# Nanobody designs against a NIPSNAP family protein

The target was a NIPSNAP family protein from a Eubacteriaceae bacterium.

Target sequence: MVYEMRIYHIAAGKRKELENRFQNVTFSLLEKHGIEVCDYWLDEEGKTLCYICRFGDSAMRNGQWEAFKTDPEWKAAKAKSEEKGALVDKIESYVVMRPDYIRPLWKE

Starting nanobody, numbered sequentially along the chain: DVQLVESGGGLVQPGGSLRLSCAASESISGVKRLAWYRQGPGEQRELVAVITLDGITFYADSVKGRFTISRDNAKNMVYLLMSNLRPEDTAVYYCNRRTNAPWGQGTQVTVSS

Predicted starting complex, target first:
Amino acid sequence: MVYEMRIYHIAAGKRKELENRFQNVTFSLLEKHGIEVCDYWLDEEGKTLCYICRFGDSAMRNGQWEAFKTDPEWKAAKAKSEEKGALVDKIESYVVMRPDYIRPLWKE
Amino acid sequence: DVQLVESGGGLVQPGGSLRLSCAASESISGVKRLAWYRQGPGEQRELVAVITLDGITFYADSVKGRFTISRDNAKNMVYLLMSNLRPEDTAVYYCNRRTNAPWGQGTQVTVSS
């Protein structure tokens, strides 16, 4: 399993628009392209949105993200939601692994 | 919750072929993601193949070109066609929607000379 932690730095005043896009579009399209979301968080100040997803390996990750990024439904939703400016200033991505000494502490 | 029951495992020689089946208790025609996983002796569970509602497939490098995932929504079935099997493919194979959904008992595949 390959895990990826994604960190969205939310543009000023765009928290609600970003959350709405996730709820109404992004999660459905991630699922459409077979991307499994493990968990999803917002920081206490509402400036940062984070989620963890997982893939079988790096080849699956690369193929699934490419399919997502080129999906016309995604391109249309992103363009519509960002008509008045980008919703996100920066996206950080960390491909992470569970060390062998760690057992899942959460219900999987 | 959709219950998924795996079958079709067995003992097979290296280079052989096997087709696994996964029967769903409810309609899968609206299920956007279905996958095959495997767990070898003393290993962590590995995601090996994914199929989307639109029939787009993704494979782990370890099985790409040898395994084919398919779905038959009318029969509520998911399949894994395994060819050119290797000893390292020995595992219990599981069908599931996502990692945090309930797991079935799986089906054992043993590749041994």

All structures and binding effects here were predicted rather than measured, and could be mistaken.

## 1. Lys32→Tyr

After Lys32→Tyr, the binder showed a predicted loss in affinity relative to its parent, the starting design. In CDR1, Lys32 had hydrogen-bonded to target Ser28 and rested against Glu31, both helical residues. The mutant could not be placed reliably on the target. A flexible, positive side chain probably suited this acidic spot better than a neutral ring.

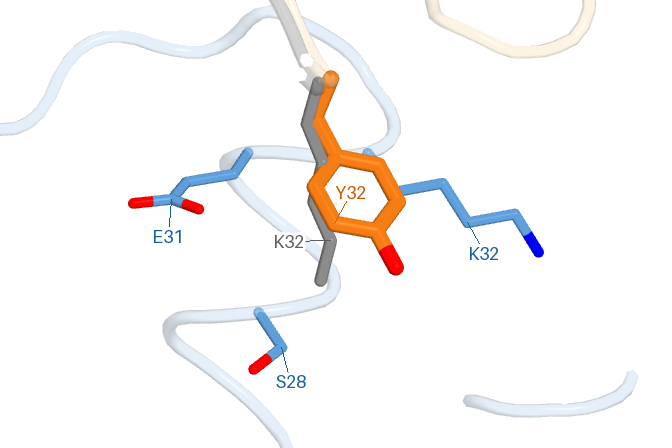
Binder Lys32→Tyr with target Ser28, Glu31 and Lys32, showing the old side chain in gray, the new in orange and target residues in blue. Only one of the repeated predictions is pictured each time, with dashes for its possible hydrogen bonds; the text goes by what most predictions agree on, which may be fewer bonds.

## 2. Tyr59→Trp

With Tyr59→Trp, the modelled binder held the target about as firmly. Both rings at this CDR2 position only grazed target Asp57 and Met60, so the larger one apparently had little to gain. The parent was kept.

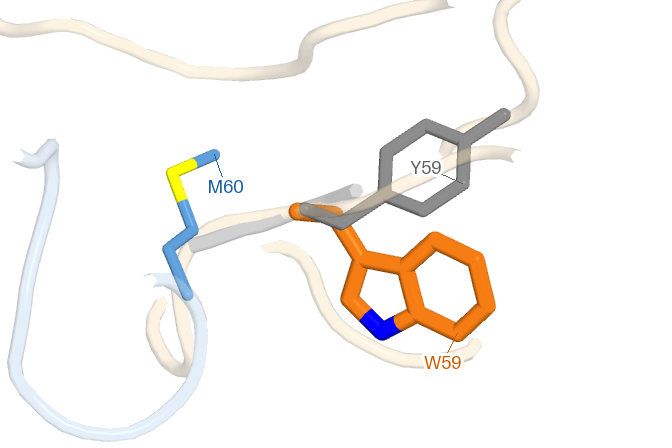
Binder Tyr59→Trp with target Met60.

## 3. Arg98→Lys + Asn100→Asp

With Arg98→Lys + Asn100→Asp in CDR3, predicted binding was much stronger than for the parent. Lys98 lay against target Glu36, as arginine had. Asn100 had made a backbone hydrogen bond with target Glu108, whereas Asp100 sat against Lys107, close to the like charge of Glu36. Binder Tyr37 also lost contact with target Met1, and binder Thr52 with target Lys32.

An acid beside a lysine could have helped, but the contacts did not clearly explain so large a gain, and neither substitution was tested alone. This mutant became the parent.

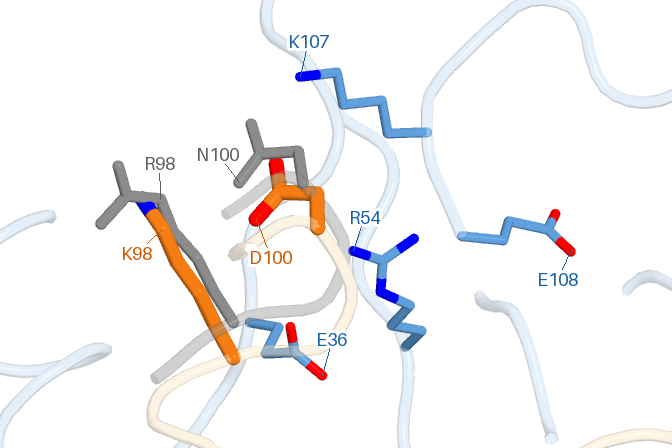
Binder Arg98→Lys + Asn100→Asp with target Glu36, Arg54, Lys107 and Glu108.

## 4. Lys32→Tyr + Tyr59→Trp

Here Lys32→Tyr + Tyr59→Trp lowered predicted binding. Tyr32 still touched target Glu31, but lacked the lysine's salt bridge to it and its hydrogen bond to Ser28. Trp59 stayed at the fringe, near target Asp57 and Met60. The earlier single mutants pointed to position 32 as the likely cause.

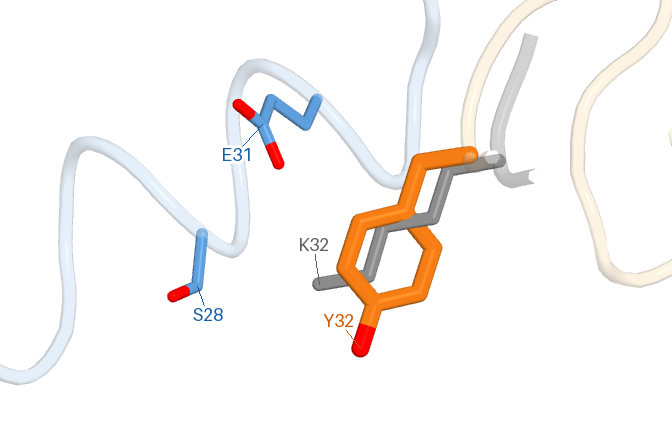
Binder Lys32→Tyr with target Ser28 and Glu31.

## 5. Ile56→Thr

After Ile56→Thr, the binder showed a computed gain in affinity over the parent. Neither side chain at this CDR2 position made lasting contact with the target, so the contacts left the gain unexplained. Threonine was carried forward.

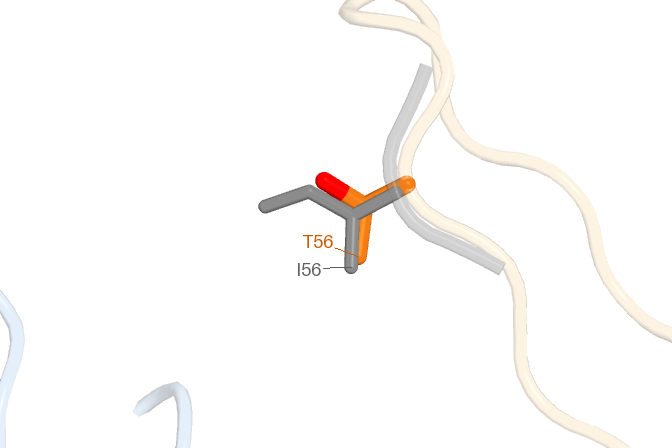
Binder Ile56→Thr, with no target residue near enough to draw.

## 6. Arg33→Lys

With Arg33→Lys, the binder was predicted to hold the target less firmly. From CDR1, Arg33 had lain against Gly34 and Glu36 in a target loop, hydrogen-bonding to the Gly34 backbone and forming a salt bridge with Glu36. Lysine kept the salt bridge and still touched Gly34, but lost the hydrogen bond and the packing against Glu36. Charge alone seemed insufficient, since arginine's broad guanidinium group can serve several partners at once.

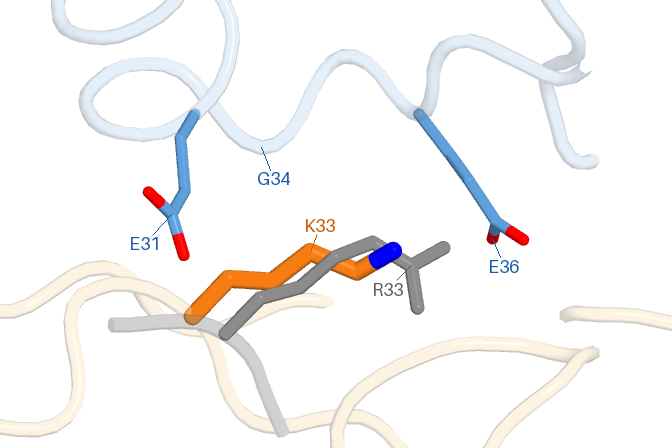
Binder Arg33→Lys with target Glu31, Gly34 and Glu36.

## 7. Lys32→Arg + Thr52→Ala

With Lys32→Arg + Thr52→Ala in place, modelled binding was much weaker than for the parent. Arg32 kept the contact with target Glu31 and hydrogen-bonded to the side chain and backbone of Ser28. In CDR2, Thr52 had rested against target His33, but the smaller alanine only brushed target Lys32. Losing His33 was a plausible cause, although the two substitutions were not separated.

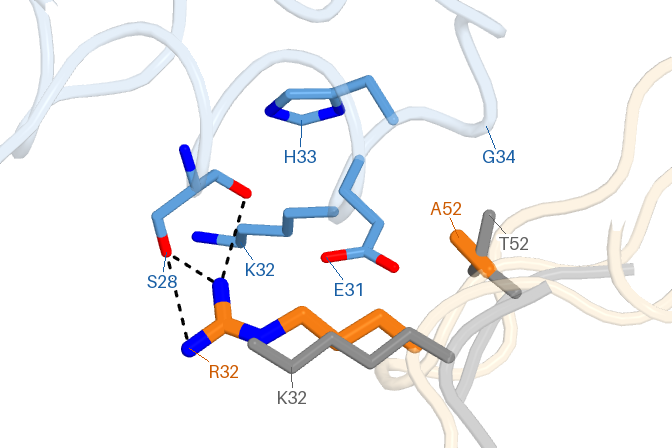
Binder Lys32→Arg + Thr52→Ala with target Ser28, Glu31, Lys32, His33 and Gly34.

## 8. Lys98→Arg + Asp100→Ser

Here Lys98→Arg + Asp100→Ser sharply lowered predicted binding. Position 98 still met target Glu36. Ser100 removed the like-charge pairing with that glutamate, but made only glancing contact with it, Arg54 and Lys107. Binder Arg33 also lost its salt bridge to Glu36. The restored Arg98 may have competed for the acid, though Ser100 could equally have been responsible.

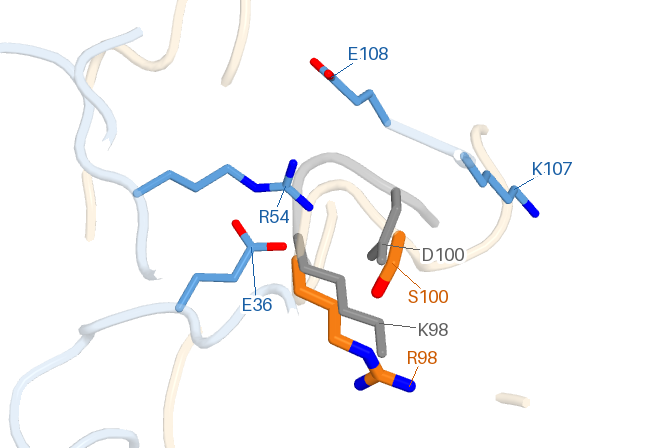
Binder Lys98→Arg + Asp100→Ser with target Glu36, Arg54, Lys107 and Glu108.

## 9. Arg33→Asn

After Arg33→Asn, the binder showed a large predicted loss in affinity. The short, neutral asparagine gave up target Gly34 and Glu36 and hydrogen-bonded to the Glu31 backbone instead. Binder Lys98 picked up the Gly34 backbone, but binder Thr99 lost its backbone hydrogen bond to Glu36, and binder Asp61 no longer sat near the like charge of target Asp57. The shifts suggested that Arg33 helped position the wider interface.

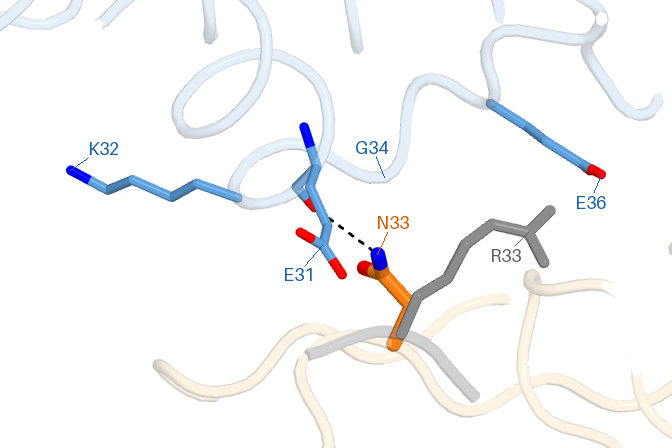
Binder Arg33→Asn with target Glu31, Lys32, Gly34 and Glu36.

## 10. Phe58→Trp + Tyr59→Arg

With Phe58→Trp + Tyr59→Arg, the modelled binder held the target far less firmly. In CDR2, Phe58 had lain along a target helix at Met60, Gly63, Gln64 and Ala67, while Tyr59 was peripheral. No dependable binding geometry emerged for the mutant. Crowding by tryptophan was possible, but this pair could not apportion the loss.

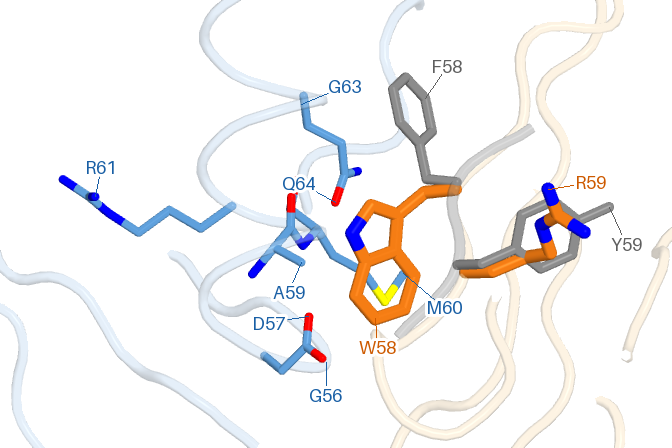
Binder Phe58→Trp + Tyr59→Arg laid onto the parent's pose, with target Gly56, Asp57, Ala59, Met60, Arg61, Gly63 and Gln64.

## 11. Arg33→Asn + Tyr59→Leu

With Arg33→Asn + Tyr59→Leu, binding was expected to be much weaker than for the parent. The mutant's position on the target was uncertain. Removing the arginine that engaged target Gly34 and Glu36 had already caused a large predicted loss alone, so little could be learned about Leu59.

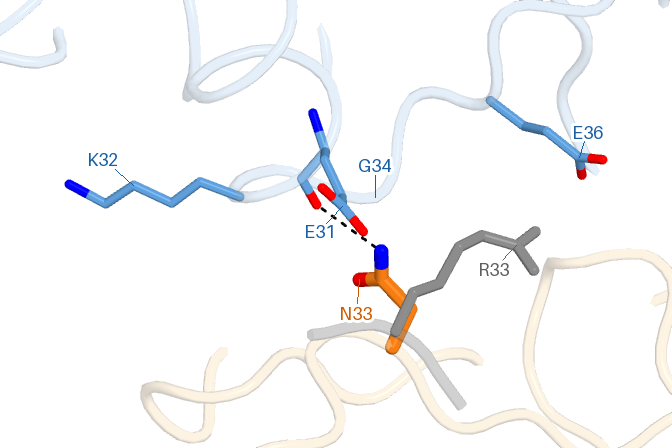
Binder Arg33→Asn with target Glu31, Lys32, Gly34 and Glu36.

## 12. Phe58→Ser

Here Phe58→Ser greatly lowered computed binding, and no trustworthy complex was obtained. Small residues such as target Gly63 and Ala67 leave a shallow patch on a helix that a flat ring can cover. Serine was probably too small and polar to do so.

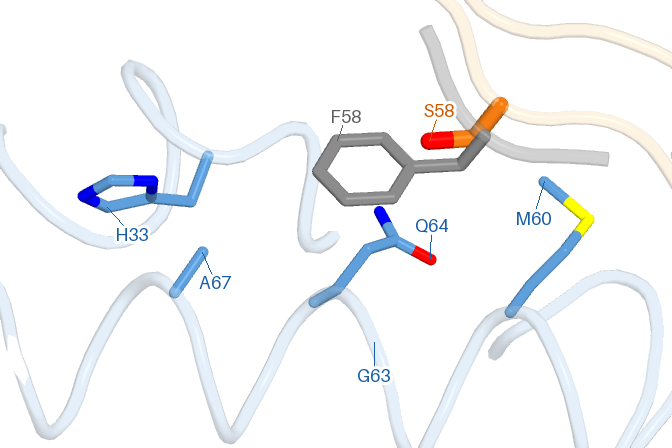
Binder Phe58→Ser with target His33, Met60, Gly63, Gln64 and Ala67.

## 13. Thr52→Tyr + Thr99→Ile

After Thr52→Tyr + Thr99→Ile, the binder showed a steep fall in predicted affinity and could not be placed with confidence. Thr52 had touched target His33. In CDR3, Thr99 had nestled against target Met1 and Arg54 and hydrogen-bonded to Glu36 and Arg54. Isoleucine lacks the hydroxyl for such side-chain bonds, and tyrosine may have been too bulky beside His33. Either could have accounted for the result.

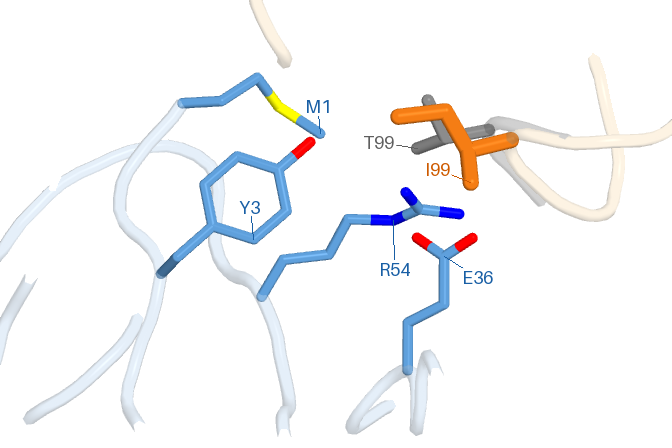
Binder Thr99→Ile laid onto the parent's pose, with target Met1, Tyr3, Glu36 and Arg54.

## 14. Thr57→Ala

With Thr57→Ala, the binder was predicted to hold the target more firmly. This CDR2 position had no persistent target contact before or after, and binder Thr99 even lost its hydrogen bond to target Arg54. The contacts did not explain the gain, though an indirect effect on neighbouring Phe58 was conceivable. This mutant became the parent.

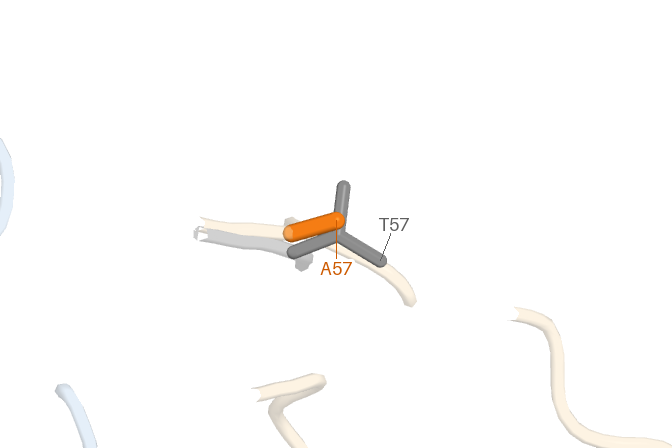
Binder Thr57→Ala, with no target residue near enough to draw.

## 15. Asp100→Val

With Asp100→Val in place, predicted binding was about the same as for the parent. Valine gave up the contact with target Lys107 and the like-charge pairing with Glu36, and only skimmed Arg54 and Glu108. Binder Thr99 gained a backbone hydrogen bond to Arg54 but lost contact with Glu108. These changes may have cancelled out, and a negative charge appeared dispensable here. Asp100 was retained.

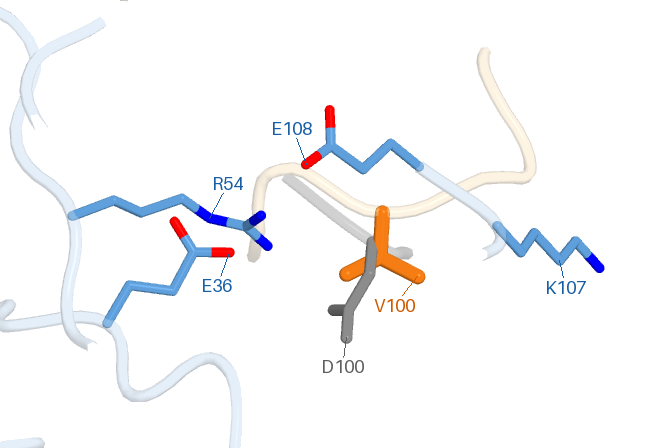
Binder Asp100→Val with target Glu36, Arg54, Lys107 and Glu108.

## 16. Asp100→Gly

Here Asp100→Gly lowered modelled binding. Glycine made only faint contact with target Glu36, Arg54, Lys107 and Glu108, and binder Arg33 stopped packing against Glu36. New hydrogen bonds, from binder Thr99 to target Arg54 and binder Trp103 to the Glu108 backbone, did not compensate. Since valine had been tolerated, lost bulk or a looser CDR3 was a likelier cause than lost charge.

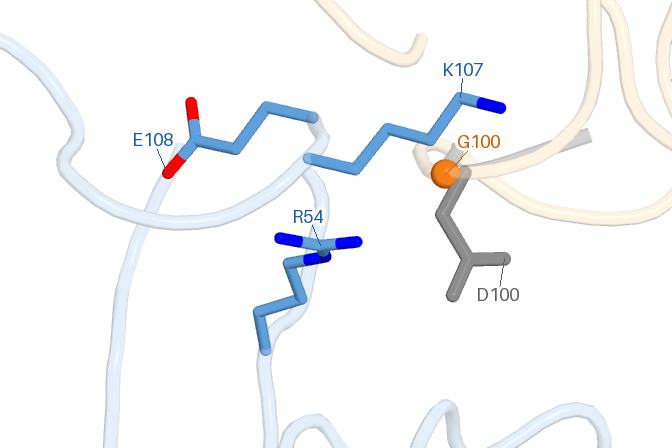
Binder Asp100→Gly with target Arg54, Lys107 and Glu108.

## 17. Phe58→Trp

After Phe58→Trp, the binder showed a large computed loss in affinity, with no reliable placement on the target. Tryptophan alone was thus enough to produce a loss like that of mutant 10. Together with the serine result, this suggested that the patch at target Gly63, Gln64 and Ala67 needed a ring of about phenylalanine's size.

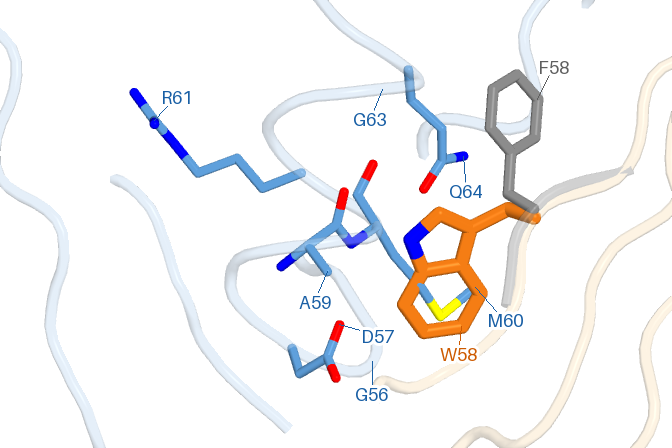
Binder Phe58→Trp laid onto the parent's pose, with target Gly56, Asp57, Ala59, Met60, Arg61, Gly63 and Gln64.

## 18. Arg33→Gln

With Arg33→Gln, the modelled binder held the target far less firmly, and its orientation was unresolved. Glutamine is longer than asparagine but also neutral, so it could not replace the salt bridge to target Glu36. This fitted the smaller predicted loss with lysine, which had kept the charge.

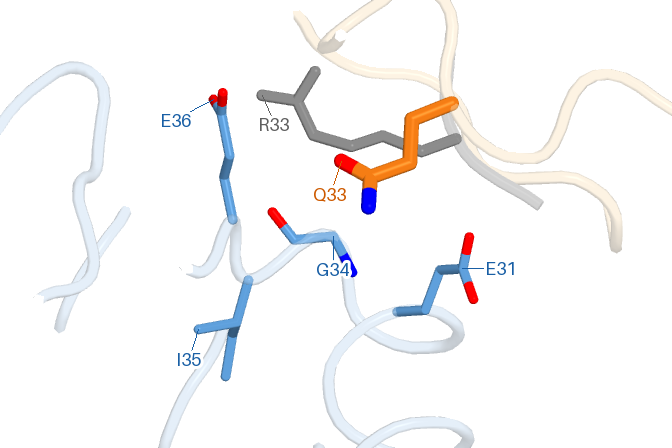
Binder Arg33→Gln with target Glu31, Gly34, Ile35 and Glu36.

## Final design and target preferences

The best design was mutant 14, carrying Ile56→Thr + Thr57→Ala + Arg98→Lys + Asn100→Asp. It was predicted to bind far better than the starting nanobody, through a confidently modelled interface.

Final sequence: DVQLVESGGGLVQPGGSLRLSCAASESISGVKRLAWYRQGPGEQRELVAVITLDGTAFYADSVKGRFTISRDNAKNMVYLLMSNLRPEDTAVYYCNRKTDAPWGQGTQVTVSS

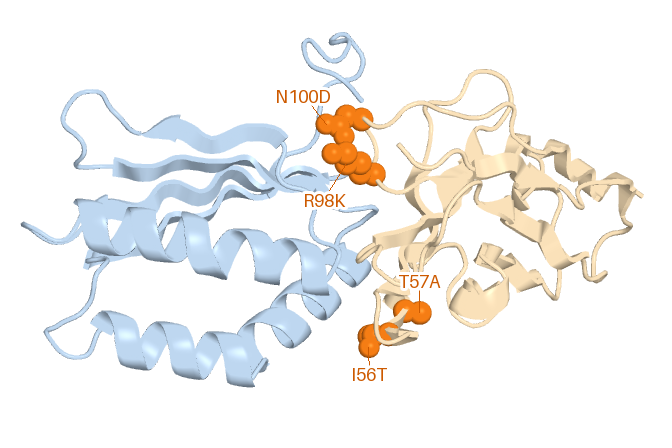
The final complex, with the target in pale blue, the binder in pale orange and the substituted side chains as orange spheres.

The predictions favored three main binder features: Arg33 reaching target Gly34 and Glu36, Phe58 covering the helix at Gly63, Gln64 and Ala67, and Lys32 beside target Ser28 and Glu31. Binder Thr52 against target His33 and Thr99 bonded to target Glu36 also looked worth keeping, though both were only changed in pairs. Binder Leu47, Val50 and Asp61 met the target around Gly56, Asp57 and Met60, but were never varied.

In CDR3, the predictions favored Lys98 with either aspartate or valine at 100. In CDR2, they favored the smaller Thr56 and Ala57, for reasons the contacts did not reveal, and tolerated tryptophan at 59. They argued against tyrosine at 32, glycine at 100, lysine or especially a neutral amide at 33, and a much smaller or larger side chain at 58.